The target is a bacterial TfoX N-terminal domain-containing protein.

Target sequence: MPNIEAVWARIQEHESEEFHQIRGKAFHYGMFGGSIALSTTNQQIAKSDFEKALERVPLRNTVPVQDLRGPSYIYAILMDKRIRQNDW

Starting minibinder sequence: QIVVEDITFEIKSVDKKEVTVRIRNEEVDVDVRAKNDEKNDESEAKFKIGDVYYAVAVYFDALDPNILRIAVFKSKSEDGGWIYIQTLKIKI

Here is the predicted structure of the unmutated complex.
Amino acid sequence: MPNIEAVWARIQEHESEEFHQIRGKAFHYGMFGGSIALSTTNQQIAKSDFEKALERVPLRNTVPVQDLRGPSYIYAILMDKRIRQNDW
Amino acid sequence: QIVVEDITFEIKSVDKKEVTVRIRNEEVDVDVRAKNDEKNDESEAKFKIGDVYYAVAVYFDALDPNILRIAVFKSKSEDGGWIYIQTLKIKI
């Protein structure tokens, strides 16, 4: 199980690429300080939100992360093959 | 040389350790310096064009130091709520 630093590096590597929410809606993100900013909303999601979500992977849906900021985006990113890389 | 949201980005100088990018339009003319080390807080610029705030981050690609990344964000507020626009990837 990779730590948050390894996972954050994967998230950084794939910035600007197209991702899809669970229902299929497309979005992109970019790295902004210790967070990501999203193309479809002005919400920003911190590295610490991803760290908390990593304790709960694999995610069946967005419900296990509804207490975190941007749960639909956290789900879409962490469960994407480019980020997950078969580690969860 | 490259335009995003009517903002022109120009590579002014390239060094093994540092790149300077000029960011320009009719209301703004600033330079941003990116250093190829792990510490450089001067690699970001924030400015306003009309009623829109922009933030631009310039940094070297983590895997290929010959690629420069310029990420562009905008907001209605100086303090946050940033929307991601685009990341330019430029071979240097």

All structures and binding outcomes described here are computed predictions, and none has been measured in an assay.

Binding is evaluated for G81S, which is predicted to hurt it. The binder's loop residue Gly81 only grazes target Asn42 and Gln44. Serine rests against Asn42, but the neighboring binder Trp82 loses its packing on Gln44. A side chain here may disturb a loop that relies on glycine's flexibility, and the starting design remains the parent.

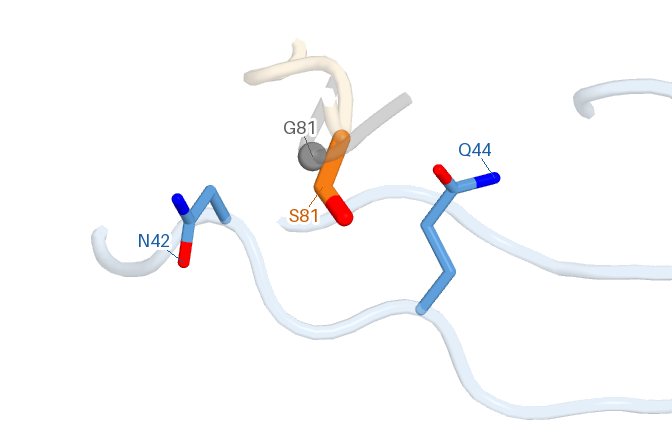
G81S beside target Asn42 and Gln44, with the old residue in gray, the new one in orange and the target's residues in blue. The close-ups each come from a single predicted structure, whose polar contacts are dashed; only those that persist from model to model count as bonds in the text.

The predicted effect of F73D/I83M on binding is strongly unfavorable. In the parent, Phe73 on strand 7 covers target Gly30, Met31, Phe32 and Ala37, while Ile83 on strand 8 meets target Ser39 and Asn42. The mutant cannot be placed reliably on the target. A carboxylate is a poor match for that largely nonpolar patch, although the pair does not separate its effect from that of methionine.

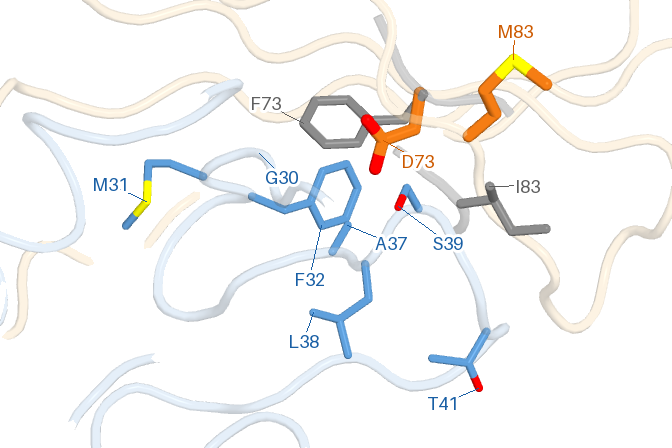
F73D/I83M with target Gly30, Met31, Phe32, Ala37, Leu38, Ser39 and Thr41.

For F73L, the prediction is much poorer binding. Leucine keeps the position hydrophobic, yet again no dependable complex emerges. Hydrophobicity alone therefore seems insufficient: a broad, flat ring can probably cover the small target residues Gly30 and Ala37 and reach Phe32 in a way that a branched chain cannot.

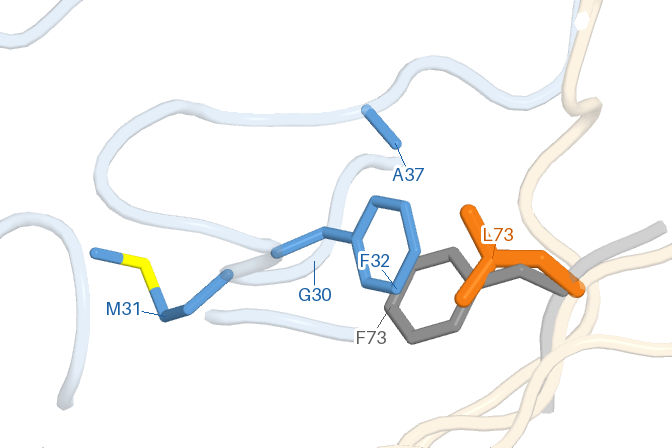
F73L with target Gly30, Met31, Phe32 and Ala37.

In the W82P/Y84F mutant, the modelled association with the target is far weaker than in the parent. Both positions lie on binder strand 8. Proline still touches target Phe32 and Gln44, as tryptophan does. Phe84 retains the backbone hydrogen bonding to target Leu38 and the packing on Ser16, His28, Tyr29, Gly30, Ala37 and Leu38, but gives up Ser39. Binder Ala55 also loses target Phe32. These modest changes do not readily account for so large a drop.

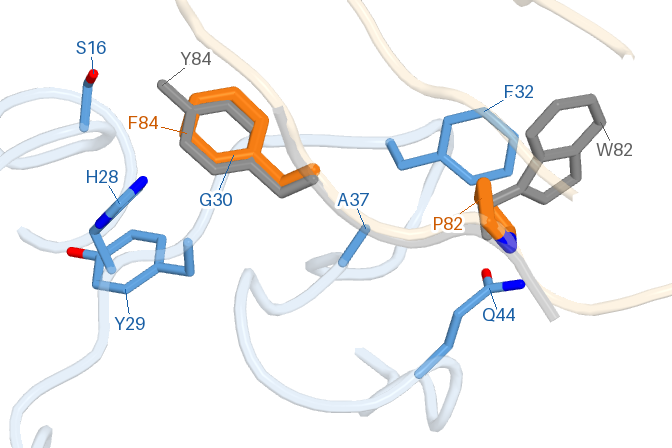
W82P/Y84F with target Ser16, His28, Tyr29, Gly30, Phe32, Ala37 and Gln44.

Binding is assessed for W82F/Y84F, which is expected to hurt it severely. The smaller ring at binder position 82 keeps target Phe32 but no longer reaches Gln44, and Phe84 again loses target Ser39. This parent may have little margin for trimming both aromatic residues, but neither substitution can be blamed individually.

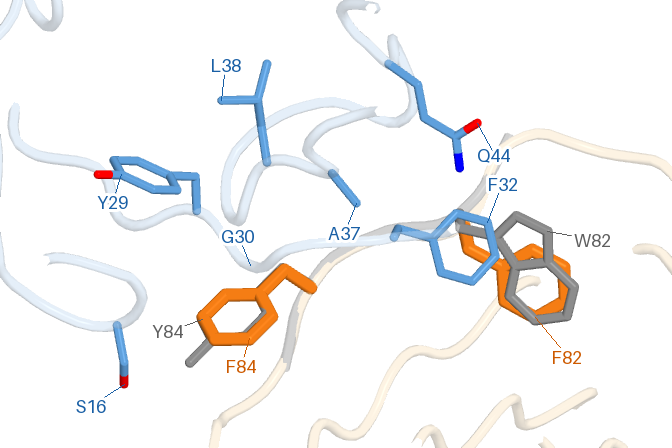
W82F/Y84F with target Ser16, Tyr29, Gly30, Phe32, Ala37, Leu38 and Gln44.

The computed effect of F73V/W82H on binding is highly unfavorable. Both binder side chains that lie against target Phe32 shrink, one also becoming more polar, and the binding orientation is left uncertain. This fits a need for the ring at position 73, though histidine may contribute too.

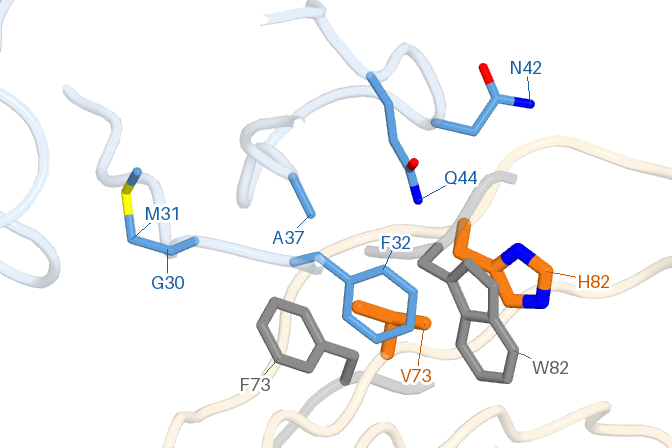
F73V/W82H with target Gly30, Met31, Phe32, Ala37, Asn42 and Gln44.

For G80S/T87V, the prediction is essentially unaffected binding. Binder Gly80, in a loop, has no lasting target contact, and serine merely brushes target Gln44. On strand 8, valine turns threonine's glancing approach to target Glu15 and Ser16 into packing on Ser16, while binder Tyr84 loses target Ala37. The small gains and losses may cancel, and the parent is kept.

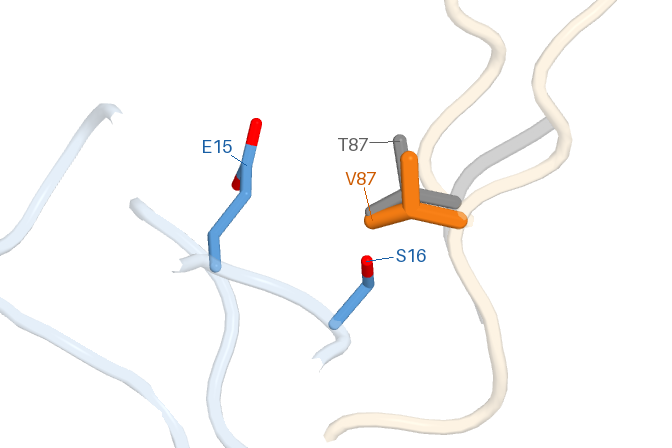
T87V with target Glu15 and Ser16.

In the R69K mutant, the modelled association is about as strong as in the parent. Arg69, on binder strand 7, forms a salt bridge with target Glu15, whereas lysine scarcely reaches it. The positive charge survives, so general attraction to the acidic target residue may be enough in this design.

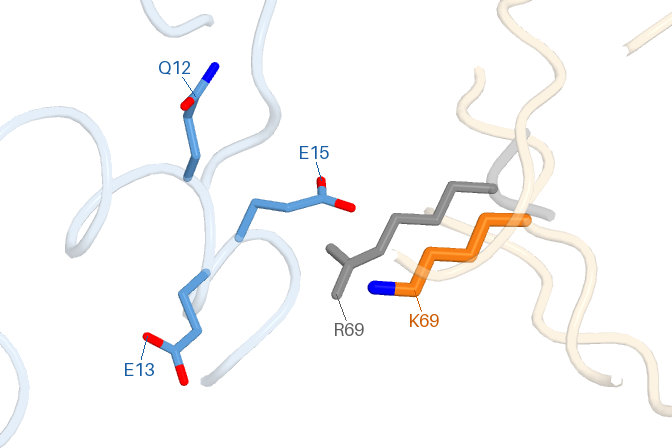
R69K with target Gln12, Glu13 and Glu15.

Binding is evaluated for K89S, which is predicted to hurt it. Lys89, on binder strand 8, only skims target Glu15 and Ser16. Serine makes no persistent contact, and the salt bridge from binder Arg69 to Glu15 disappears as well. Since R69K loses that bridge without penalty, the removal of positive charge near Glu15 is the likelier cause.

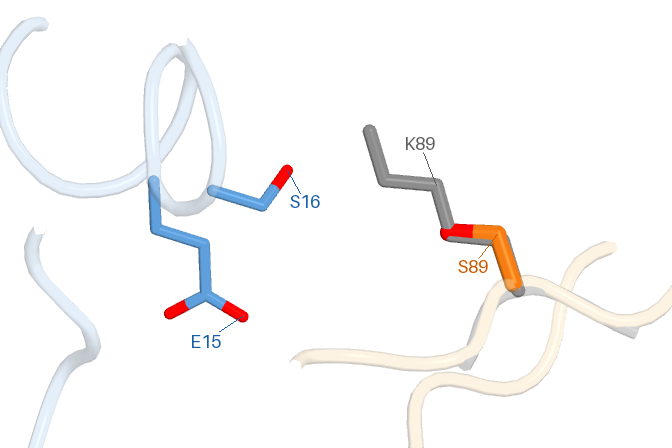
K89S with target Glu15 and Ser16.

The predicted effect of D61N/T87S on binding is favorable. The binder's loop residue Asp61 has no stable partner, but asparagine hydrogen-bonds to target Glu13, and Ser87 hydrogen-bonds to target Glu15, which threonine hardly touches. Binder Tyr59 gains packing on target Gln12 and Met31, and the backbone of binder Ala62 bonds to Gln12. Replacing a carboxylate with a neutral donor plausibly lets the loop approach this acidic surface, though the credit belongs to the pair. This mutant becomes the parent.

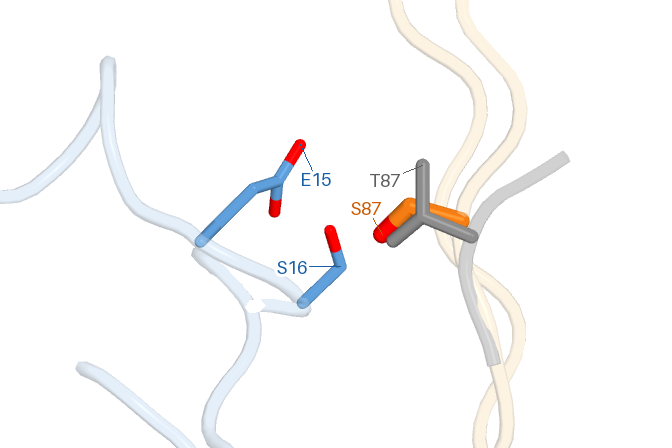
T87S with target Glu15 and Ser16.

For R69Q/I83V, the prediction is poorer binding. In the new parent, Arg69 packs against target Gln12, Glu13 and Glu15, forms salt bridges with the glutamates and bonds to the Glu13 backbone. Glutamine offers only hydrogen bonding to Glu15. Val83 keeps target Ser39 and Asn42 but falls short of Thr41. New contacts from binder Ser87 to Glu15 and from binder Lys89 to the Glu13 backbone do not compensate. Lost charge is a plausible cause, but the shorter side chain at 83 may share it.

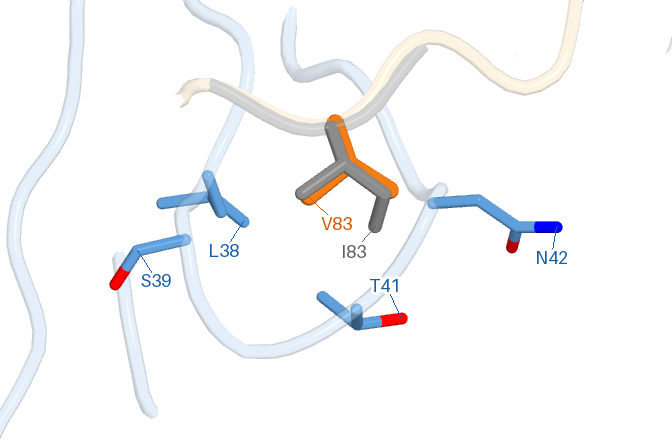
I83V with target Leu38, Ser39, Thr41 and Asn42.

In the L63V mutant, the computed association matches that of the parent. The binder's loop residue Leu63 lies against target Ala9 and Glu13, while valine makes only a faint contact with Glu13. This packing appears to contribute little, and leucine stays.

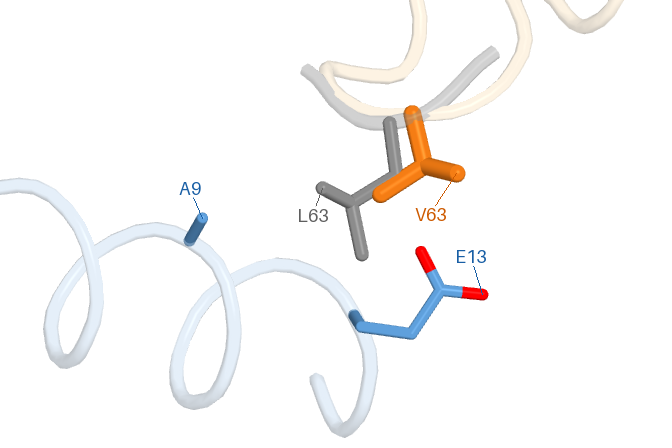
L63V with target Ala9 and Glu13.

Binding is examined for Y59R, which is predicted to help it. Tyr59, on binder strand 6, packs on target Gln12 and Met31 and hydrogen-bonds to Glu15. Arginine instead forms a salt bridge with Glu15 and bonds to the Gln12 backbone. Binder Ala62 and Arg69 lose their contacts with Gln12, and binder Leu63 leaves target Ala9. A cationic donor suited to the acidic surface seems to outweigh these losses, and Y59R is carried forward.

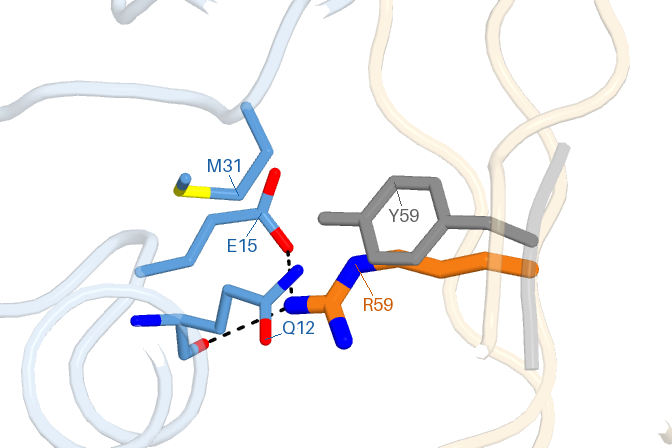
Y59R with target Gln12, Glu15 and Met31.

The expected effect of W82F on binding is null. Phenylalanine keeps target Phe32 and trades packing on Gln44 for a hydrogen bond from its own backbone. Binder Glu44 now bonds to the backbone of target Gly33, binder Arg59 packs on target Gln12, and binder Arg69 bonds to the Glu15 backbone. The indole thus seems dispensable in this parent, although it is retained.

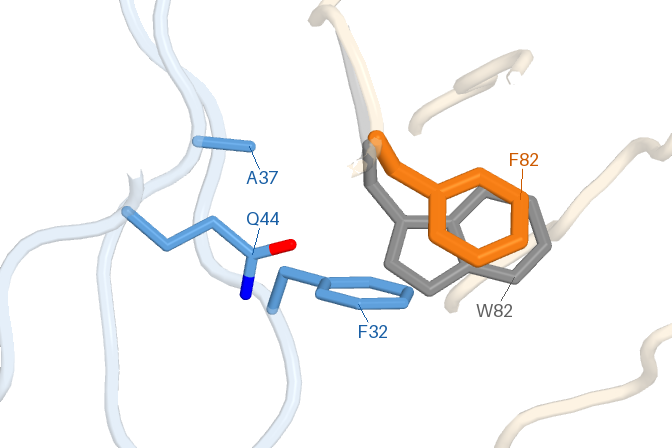
W82F with target Phe32, Ala37 and Gln44.

For Y84I/S87R, the prediction is far poorer binding. Ile84 preserves the backbone pairing with target Leu38 and still meets His28, Tyr29 and Ser39, but abandons Ser16, Gly30 and Ala37. Arg87 reaches target Ser16 and His28 and bonds to the Ser16 backbone. Binder Arg69 exchanges its salt bridge with target Glu13 for a bond to the Glu15 backbone, binder Ile83 loses target Asn42, and the binder backbone at 81 and 82 gains bonds to target Gln44. Either the missing ring or the bulky arginine could be responsible.

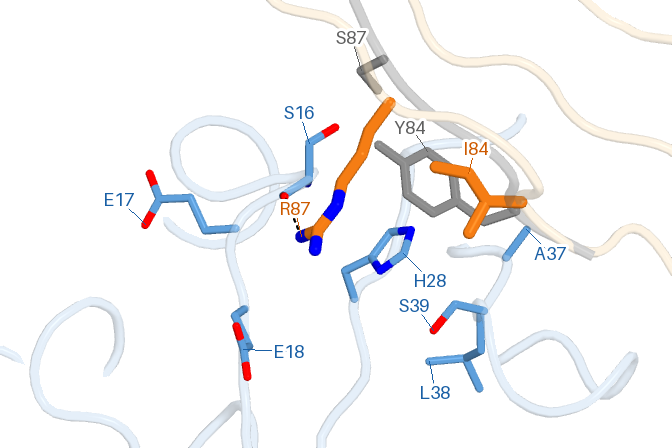
Y84I/S87R with target Ser16, Glu17, Glu18, His28, Ala37, Leu38 and Ser39.

In the T8E/E42P mutant, the modelled association is stronger than in the parent. Position 8, on binder strand 2, makes no sustained target contact before or after. In a binder loop, Pro42 packs on target Met31 as Glu42 does. Binder Glu44 gains a bond to the target Gly33 backbone and binder Arg59 packs on target Gln12, while binder Lys39 comes near the like-charged target Lys47. The contacts do not settle the cause, since W82F makes the same gains without benefit. Proline may stiffen the loop and suit methionine better than a carboxylate does. Both substitutions enter the parent.

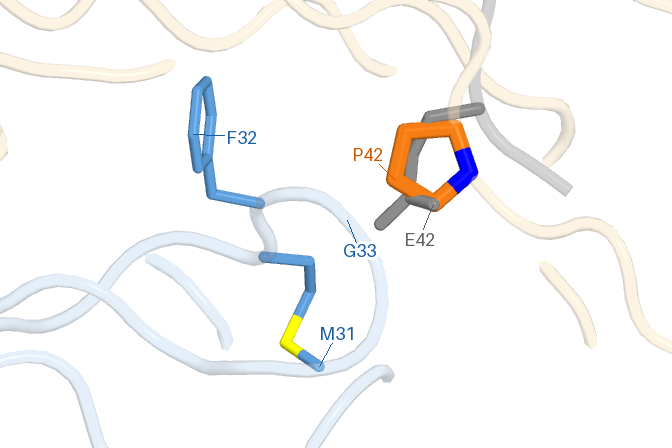
E42P with target Met31, Phe32 and Gly33.

Binding is evaluated for L63K, which is predicted neither to help nor to hurt it. Lysine packs on target Glu13 just as leucine does, without forming a salt bridge, and binder Lys39 is no longer close to target Lys47. Charge added at this tolerant loop position brings no evident benefit, so the parent stands.

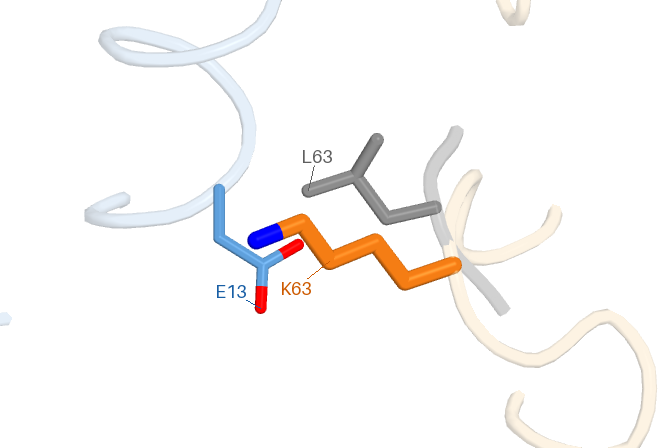
L63K with target Glu13.

The computed effect of W82P/Y84F on binding, now in the current parent, is negligible. Pro82 maintains contact with target Phe32 and Gln44. Phe84 loses target Ala37 and Ser39 but keeps the pairing with Leu38. Binder Ser87 packs on and hydrogen-bonds to target Glu15, and the Lys39 approach to target Lys47 disappears. The same pair is very damaging in the starting design, so the substitutions adopted since then may have made the interface less dependent on these side chains.

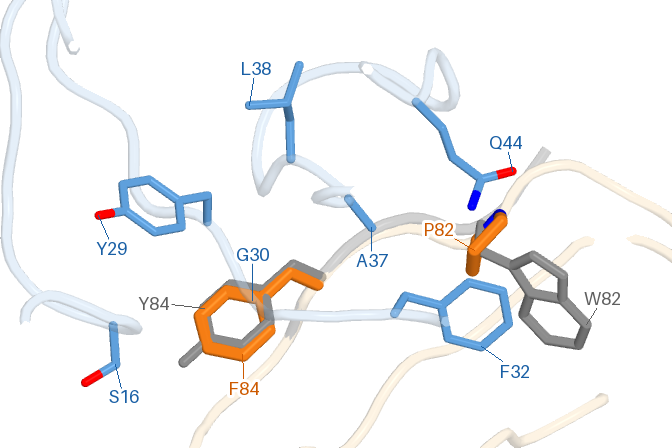
W82P/Y84F with target Ser16, Tyr29, Gly30, Phe32, Ala37, Leu38 and Gln44.

For D41E/Y84F, the prediction is unchanged binding. The binder's loop residue Asp41 grazes target Gln12, and glutamate finds no regular partner. Phe84 reproduces all of tyrosine's contacts, suggesting that the hydroxyl matters little here. Binder Ser87 packs on target Glu15, binder Arg69 loses its bond to that residue's backbone, and binder Lys39 again parts from target Lys47. The parent is retained.

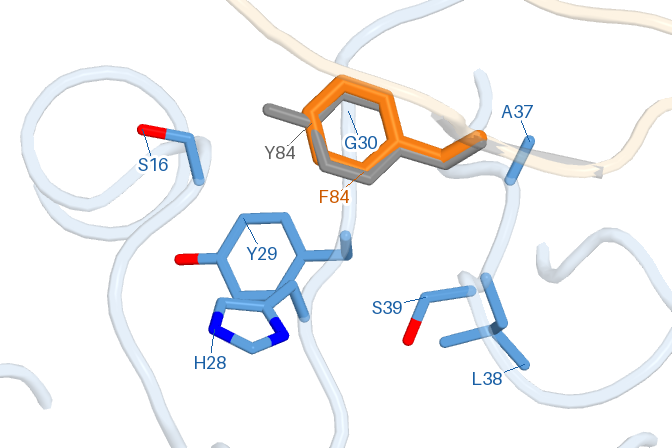
Y84F with target Ser16, His28, Tyr29, Gly30, Ala37, Leu38 and Ser39.

The best design overall carries T8E/E42P/Y59R/D61N/T87S. It is predicted to bind far better than the starting design, with a confidently modelled interface.

Final sequence: QIVVEDIEFEIKSVDKKEVTVRIRNEEVDVDVRAKNDEKNDPSEAKFKIGDVYYAVAVRFNALDPNILRIAVFKSKSEDGGWIYIQSLKIKI

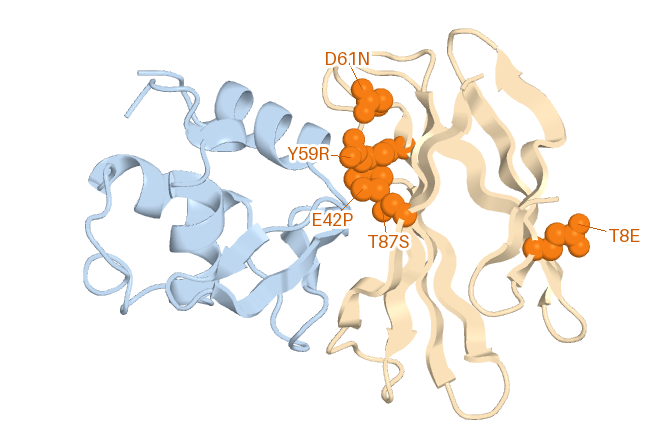
The final complex, with the target in pale blue, the binder in pale orange and the side chains that differ from the start as orange spheres.

The predictions favor a binder that covers the target's strands with aromatic rings. Phe73 lies over target Gly30, Phe32 and Ala37, and every replacement tried, even leucine, leaves no reliable complex. Position 84 pairs its backbone with target Leu38 and spreads a ring across Ser16, His28, Tyr29 and Gly30. Tyrosine is the safer choice there, with phenylalanine tolerated in the improved design. Position 82, against target Phe32, likewise accepts smaller residues in the improved designs, while Ile83 packs on target Ser39, Thr41 and Asn42.

Opposite target Gln12, Glu13 and Glu15, the predictions favor positive charge and hydrogen-bond donors: arginine at binder position 59, a basic residue at 69, lysine at 89, and Asn61 together with Ser87. Pro42 against target Met31 is favored in combination with Glu8, whereas position 63 is permissive. The changes to avoid are loss of the ring at 73, Y84I combined with S87R, removal of positive charge near the target's glutamates, and serine in place of Gly81.